Student: The target is an immunity 51 family protein from Acinetobacter: MSIDNFRQTIQPFFWVAHENSYSVCLTELNFKSEIIASRADEGFEGNGYDWAALASTYVDKQLPELVDTIKFDPEADMFCAYSKDAEALRKFIVLFRHALDKTEFMIEIFSYAELD

The starting antibody Fv is: VH: DVQLQESGPSLVKPSQTLSLTCSVTGDSISDGAWSWIRKFPGNRLEYMGYVTYSGSTYYNPSLKSRISITRDTSKNQYYLDLNSVTTEDTATYYCANGNLDYWGQGTLVTVSA VL: DIVLTQSPATLSVTPGNSVSLSCRASQSVYDLLHWYQQKSHESPRLLIKFAEERASGIPSRFSGSGSGTDFTLSINSVETEDFGMYFCQQGASQLYTFGGGTKLEIK

Backbone model:
């Protein structure tokens, strides 16, 4: 059981298949908002760009094998990660989604992120 | 389709450096990670490490500072160097992509005096 | 390191019968558990990815199940070409690890 279980385990992120690429996106940006709020006094507002800063820092620190494979394309109201490699993107989102349940760990990860 | 092929010596003396090349054809090593794995006598598989296209590396702690994985993107090749080998490094060495779904045929390296 | 324990070490089966192979992880690997087949003098071949998904070209008699720490590879109606070694591999940690393998042999 299969792809439908995977899609449920990564909620509230959702998976999108395109012709030659795959995306995983988040529009419910208040999800786990306490992580990004740990740096609210520095100007992090919890928008899609802030989520991309968290996710890219997570990849750099925890999944460096994926730094050349996973790309980010955020908007103010949407976080998005994408790749032509579906297996790499699935590995990323499974690990990232479960890491988000470890608030103190992810606050530590986020402390390394650069401000836009 | 991606194809990987290992090359290098089949016999190495103890204390020397084992050096192998993985040649990648059918696609570019232009993104992702590229791995080395070895299989000991007795069917034990050990992940050795990877190099990414951008040059980042990861090494199995059990190999400590003996291992180096490098790449040459212009030749579409990546390399394994394992220093100070002993007979316990006798194994079949495989190169593979980052997802471990494409493997080379493997090359047996015997470490013997 | 995440330790993968495969059982049994050897499984003898008459072709046509069905078998199940076990892989247990020392900590959760979520669904990032993959199964490989390796026949004599061949490189490992990916059978099952992400615990349950058959890799391209893998016959439907192979199936995988499990999540977290307990995983099973099932082969329905074993064929003579299925004999060989089977390994599980986890991709949940930076250091990938493999199980010790199960040898599937003719009874």
């Amino acid at each position: 059981m299969s792809i439908d279980n995977f899609r449920q385990t990564i909620q509230p992120f959702f998976w999108v298949a395109h012709e030659n690429s795959y995306s995983v996106c988040l529009t419910e940006l208040n999800f786990k908002s306490e992580i990004i709020a740990s740096r609210a006094d520095e100007g992090f507002e919890g928008n899609g760009y802030d989520w991309a800063a968290l996710a890219s820092t997570y990849v750099d620190k925890q999944l460096p094998e994926l730094v050349d494979t996973i790309k980010f394309d955020p908007e103010a109201d949407m976080f998005c990660a994408y790749s032509k490699d579906a297996e790499a993107l699935r590995k990323f989102i499974v690990l990232f989604r479960h890491a988000l349940d470890k608030t103190e760990f992810m606050i530590e990860i986020f402390s390394y992120a650069e401000l836009d | 389709d991606v194809q990987l092929q290992e090359s290098g010596p089949s016999l190495v003396k103890p204390s020397q450096t084992l050096s192998l090349t993985c040649s990648v054809t059918g696609d570019s090593i232009s993104d992702g990670a590229w791995s080395w794995i070895r299989k000991f006598p007795g069917n034990r598989l050990e992940y050795m490490g990877y190099v990414t296209y951008s040059g980042s590396t990861y090494y199995n702690p059990s190999l400590k500072s003996r291992i180096s994985i490098t790449r040459d993107t212009s030749k579409n090749q990546y390399y394994l160097d394992l220093n100070s080998v002993t007979t316990e490094d006798t194994a079949t060495y495989y190169c593979a992509n980052g997802n471990l779904d494409y493997w080379g045929q493997g090359t047996l390296v015997t470490v013997s005096a | 390191d995440i330790v993968l324990t495969q059982s049994p070490a050897t499984l003898s089966v008459t072709p046509g019968n069905s078998v199940s192979l076990s892989c247990r992880a020392s900590q959760s690997v979520y669904d990032l558990l993959h199964w490989y087949q390796q026949k004599s003098h061949e490189s490992p071949r990916l059978l099952i990815k992400f615990a349950e998904e058959r890799a391209s070209g893998i016959p439907s008699r192979f199936s995988g199940s499990g999540s977290g720490t307990d995983f099973t590879l099932s082969i329905n109606s074993v064929e003579t070409e299925d004999f060989g070694m089977y390994f599980c591999q986890q991709g949940a940690s930076q250091l990938y690890t493999f199980g010790g393998g199960t040898k599937l042999e003719i009874k």

Numbering each chain sequentially, how does it sit?

Tutor: Mostly against helices. Heavy-chain loops hydrogen-bond to target E65, D68 and D85. The light chain forms salt bridges with target E87 and R90, hydrogen-bonds to K91, and covers V94, L95 and H98. All structures and binding changes here are computed predictions, not observations.

Student: Would light-chain L32T+A92G be a stronger or weaker candidate?

Tutor: Far weaker, by prediction. L32 rests against target K91, V94 and L95, and A92 grazes L95. The mutant has no reliable placement, perhaps because both swaps remove nonpolar surface.

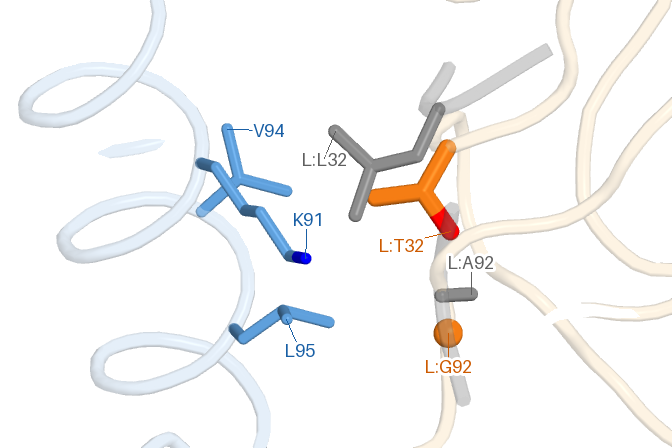
Light-chain L32T+A92G near target K91, V94 and L95, with old side chains gray, new ones orange and target residues blue. Each close-up shows one of several predicted models, with close polar atoms joined by dashes; the text counts only contacts that most of the models share.

Student: Does binding survive heavy-chain D31R + light-chain Y30L?

Tutor: No, predicted binding collapses. D31 pairs with target K84, which arginine might repel, and Y30 covers target V94, L95 and H98. With no trustworthy pose, the cause stays uncertain.

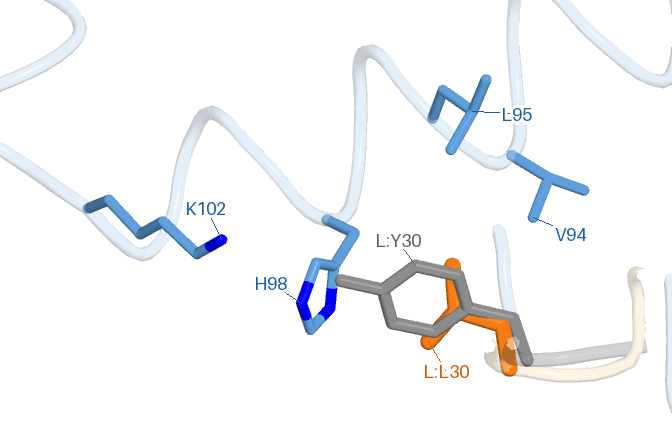
Light-chain Y30L near target V94, L95, H98 and K102.

Student: Is light-chain E53Q+G91D harmful or helpful?

Tutor: Helpful, the prediction says, so it becomes the running best. D91 keeps glycine's backbone hydrogen bond to target K91 and adds packing and a salt bridge. That plausibly outweighs Q53 giving up the bridge to target R90.

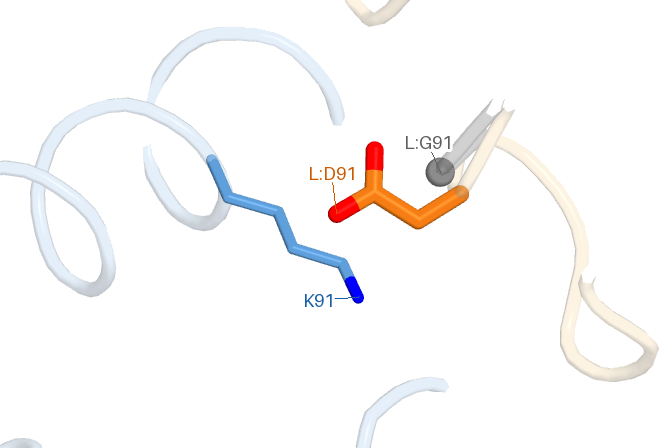
Light-chain G91D beside target K91.

Student: Stronger or weaker with heavy-chain G32D+Y50R?

Tutor: Weaker than the running best, as modelled. R50 bridges to target E65, but tyrosine's hydrogen bonds there and its packing on P64 and E65 go. D32 finds no steady partner, and heavy-chain Y53 and S54 lose their bonds to target D68.

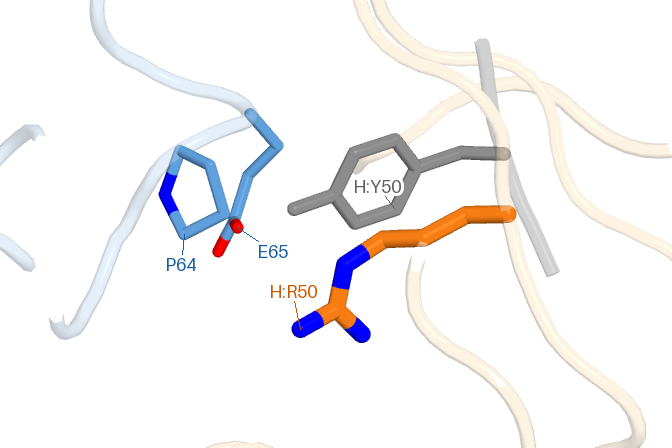
Heavy-chain Y50R near target P64 and E65.

Student: Does binding hold with heavy-chain D101S + light-chain Y30L+Q53E?

Tutor: Yes, predicted binding is about level, and the running best stays. E53 restores the bridge to target R90, L30 keeps target V94 and H98 but loses L95, and position 101 has no steady contact either way. Leucine being tolerated here casts suspicion on heavy-chain D31R in the earlier collapse.

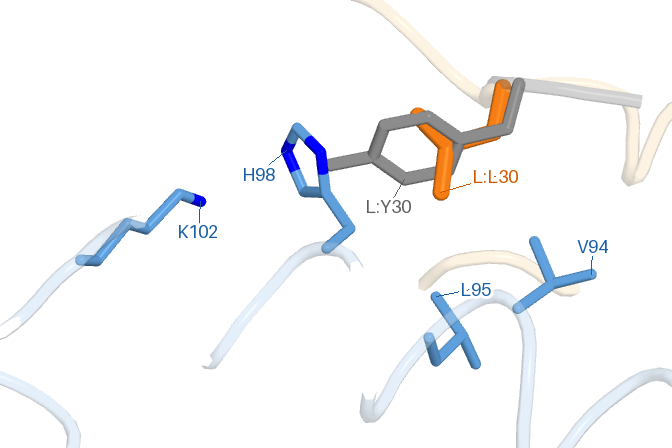
Light-chain Y30L near target V94, L95, H98 and K102.

Student: Do heavy-chain A33Y+Y53A+N99H hurt or help?

Tutor: They are predicted to help, and all carry forward. H99 retains asparagine's hydrogen bond to target D85, and its ring also lies against D85, E87 and A88. Y33 meets target E65 as alanine did, while A53 loses a backbone bond to target D68. The broader packing may explain the gain, though no swap is isolated.

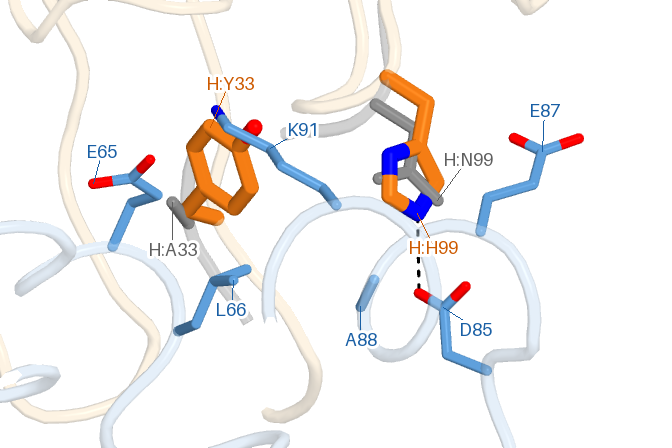
Heavy-chain N99H+A33Y near target E65, L66, D85, E87, A88 and K91.

Student: Would heavy-chain D31Y + light-chain F50W be stronger or weaker?

Tutor: Stronger, by prediction, making this the running best. D31 has no steady contact by now, whereas Y31 packs against target T69, K84 and D85 and hydrogen-bonds to S83. W50 covers target E87 and R90 as phenylalanine did, so the new contacts point toward tyrosine, without proving it.

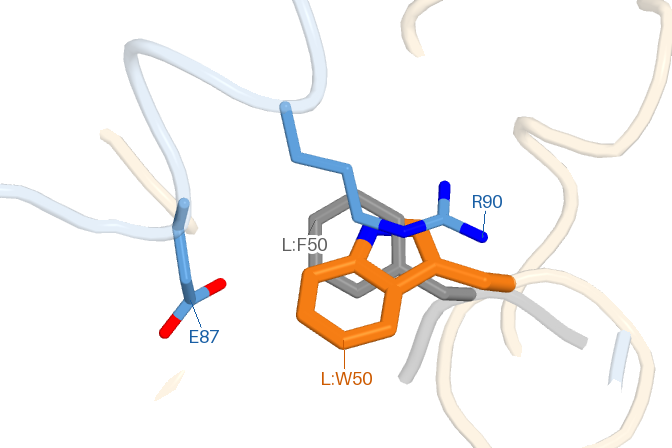
Light-chain F50W beside target E87 and R90.

Student: Does binding withstand heavy-chain T52K + light-chain K49E+D91Q?

Tutor: No, computed binding drops sharply. K52 gains a bond to the backbone of target P64 and packs against E65, but two salt bridges disappear. E49 now faces target E87 with the same charge, and Q91 only brushes target K91.

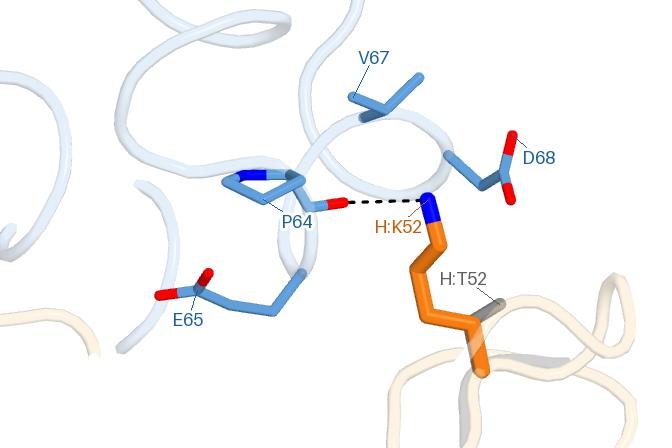
Heavy-chain T52K near target P64, E65, V67 and D68.

Student: Is heavy-chain S54Y + light-chain Q94N harmful or helpful?

Tutor: Harmful, in the prediction. Y54 leans on target D68 without serine's hydrogen bond, a likely cost. Light-chain 94 only skims the target before and after.

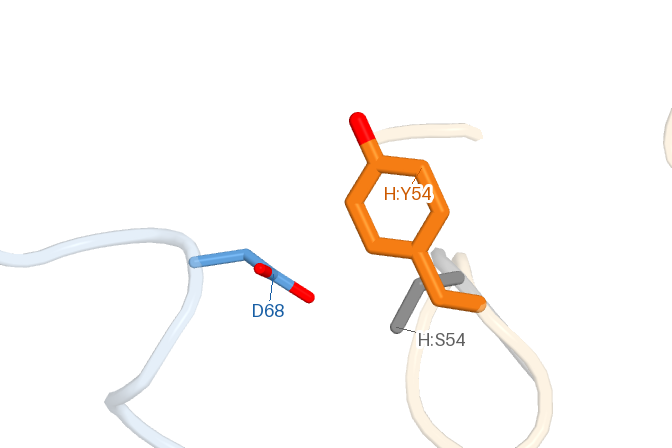
Heavy-chain S54Y beside target D68.

Student: A stronger or weaker candidate with heavy-chain Y31F + light-chain E52R?

Tutor: Predicted weaker. F31 keeps the ring's packing but lacks the hydroxyl to bond with target S83. R52 loses glutamate's packing and hydrogen bond at target M1. Either loss could matter.

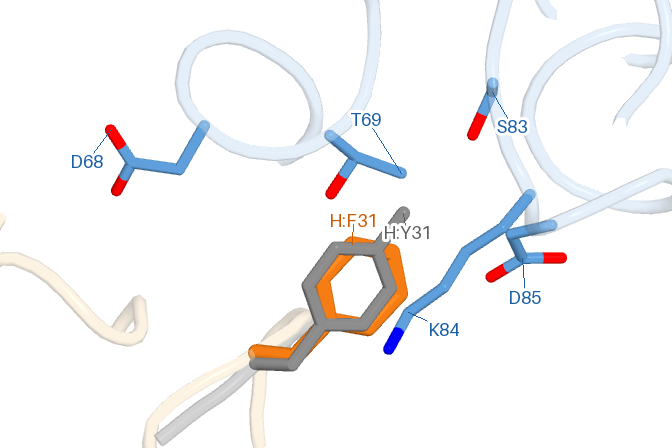
Heavy-chain Y31F near target D68, T69, S83, K84 and D85.

Student: Does binding survive heavy-chain D101Y + light-chain Y96M intact?

Tutor: No, it weakens in the model. Y101 replaces a like-charge encounter with target E87 by packing and a hydrogen bond. However, M96 loses tyrosine's bond to target K91, and light-chain D91 stops packing there, which may outweigh that repair.

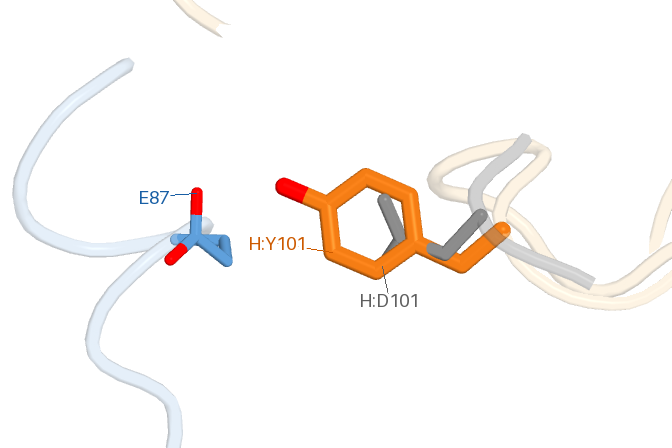
Heavy-chain D101Y beside target E87.

Student: Does heavy-chain S54F + light-chain D91Y hurt or help?

Tutor: It is predicted to hurt badly. F54 touches target V67 and D68 but loses the hydrogen bond. Y91 keeps the packing and backbone bond at target K91, yet cannot form a salt bridge. Bulk seems a poor substitute for these polar contacts.

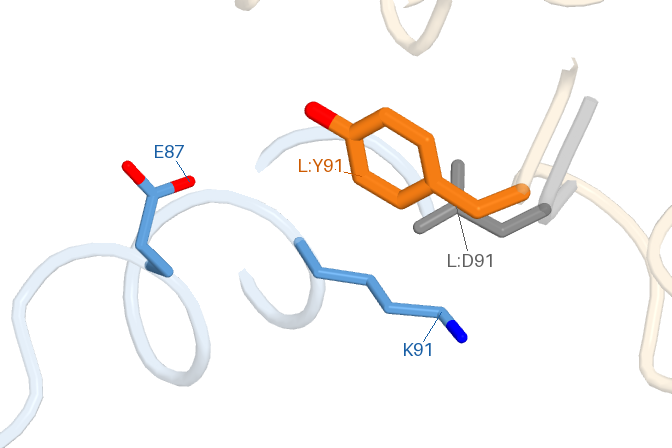
Light-chain D91Y near target E87 and K91.

Student: Stronger or weaker with heavy-chain Y31K + light-chain Y96E?

Tutor: Much weaker, as computed. K31 holds none of tyrosine's contacts around target S83. E96 hardly reaches target K91, which Y96 hydrogen-bonds, so an opposite charge nearby appears insufficient.

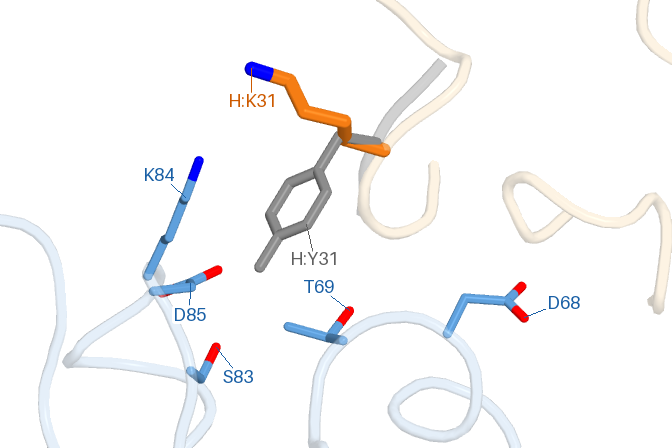
Heavy-chain Y31K near target D68, T69, S83, K84 and D85.

Student: Does binding hold through heavy-chain Y33P + light-chain W50F+D91G?

Tutor: No, predicted binding falls steeply. P33 still meets target E65, and F50 still covers target E87 and R90, but G91 retains only the backbone bond to target K91. Heavy-chain Y31 also loses its bond to target S83; proline may distort their shared loop.

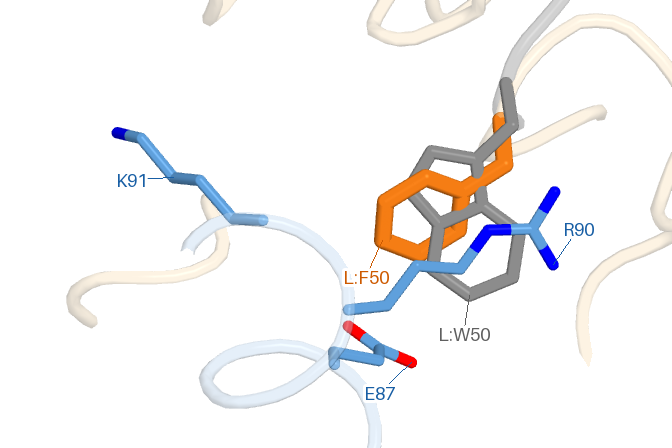
Light-chain W50F near target E87, R90 and K91.

Student: Is heavy-chain S54H+H99R + light-chain W50H harmful or helpful?

Tutor: Harmful, by prediction. H54 keeps the bond to target D68, R99 bridges to target D85 but leaves A88, and H50 trades packing on target E87 for a hydrogen bond. These contacts hardly explain the decline, though heavy-chain Y31 does lose its hold on target S83, K84 and D85.

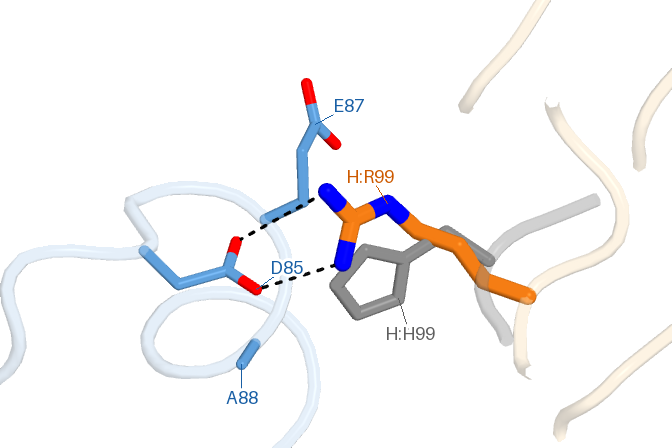
Heavy-chain H99R near target D85, E87 and A88.

Student: Would light-chain D31Q+Y96F be stronger or weaker?

Tutor: Weaker, as modelled. Q31 still touches target M1 but loses the bridge to R90, while F96 cannot hydrogen-bond to target K91. Both keep roughly the shape while removing a partner for a basic residue.

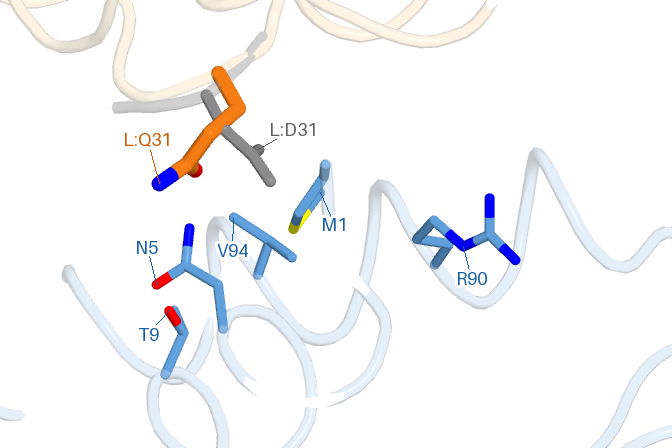
Light-chain D31Q near target M1, N5, T9, R90 and V94.

Student: Does binding survive heavy-chain Y33R + light-chain W50I?

Tutor: No, the predicted loss is large. R33 still lies against target E65 but brings positive charge near target K91, probably repelling it. I50 keeps target R90 and loses E87.

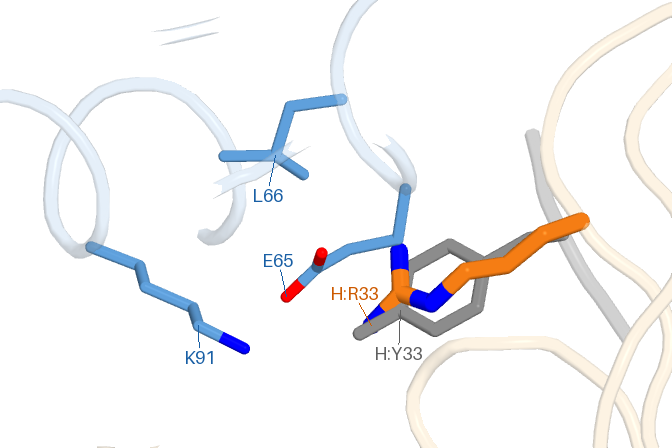
Heavy-chain Y33R near target E65, L66 and K91.

Student: Which design is best overall?

Tutor: The one carrying heavy-chain D31Y+A33Y+Y53A+N99H and light-chain F50W+E53Q+G91D. It is predicted to bind far better than the start, with a confidently modelled interface: VH: DVQLQESGPSLVKPSQTLSLTCSVTGDSISYGYWSWIRKFPGNRLEYMGYVTASGSTYYNPSLKSRISITRDTSKNQYYLDLNSVTTEDTATYYCANGHLDYWGQGTLVTVSA VL: DIVLTQSPATLSVTPGNSVSLSCRASQSVYDLLHWYQQKSHESPRLLIKWAEQRASGIPSRFSGSGSGTDFTLSINSVETEDFGMYFCQQDASQLYTFGGGTKLEIK

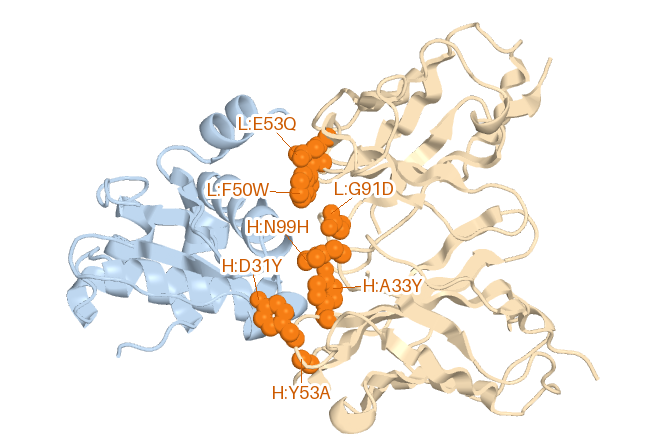
The final complex, with target pale blue, binder pale orange and side chains differing from the start as orange spheres.

Student: So what does this target want?

Tutor: The swaps come in groups, so single positions are inferences. On the light chain, the predictions favor aspartate at 91 and tyrosine at 96 for target K91, aspartate at 31 for R90, and lysine at 49 for E87. They also favor an aromatic ring at 50 over target E87 and R90, glutamate at 52 by M1, and hydrophobic side chains at 30 and 32 over V94, L95 and H98.

On the heavy chain, they favor tyrosine at 31 by target S83, tyrosines at 33 and 50 on E65, a hydrogen-bonding side chain such as serine at 54 for D68, and histidine at 99 by D85. They disfavor positive charge at heavy-chain 31 or 33, negative charge at light-chain 49, and trading well-placed hydrogen bonds or salt bridges for bulk.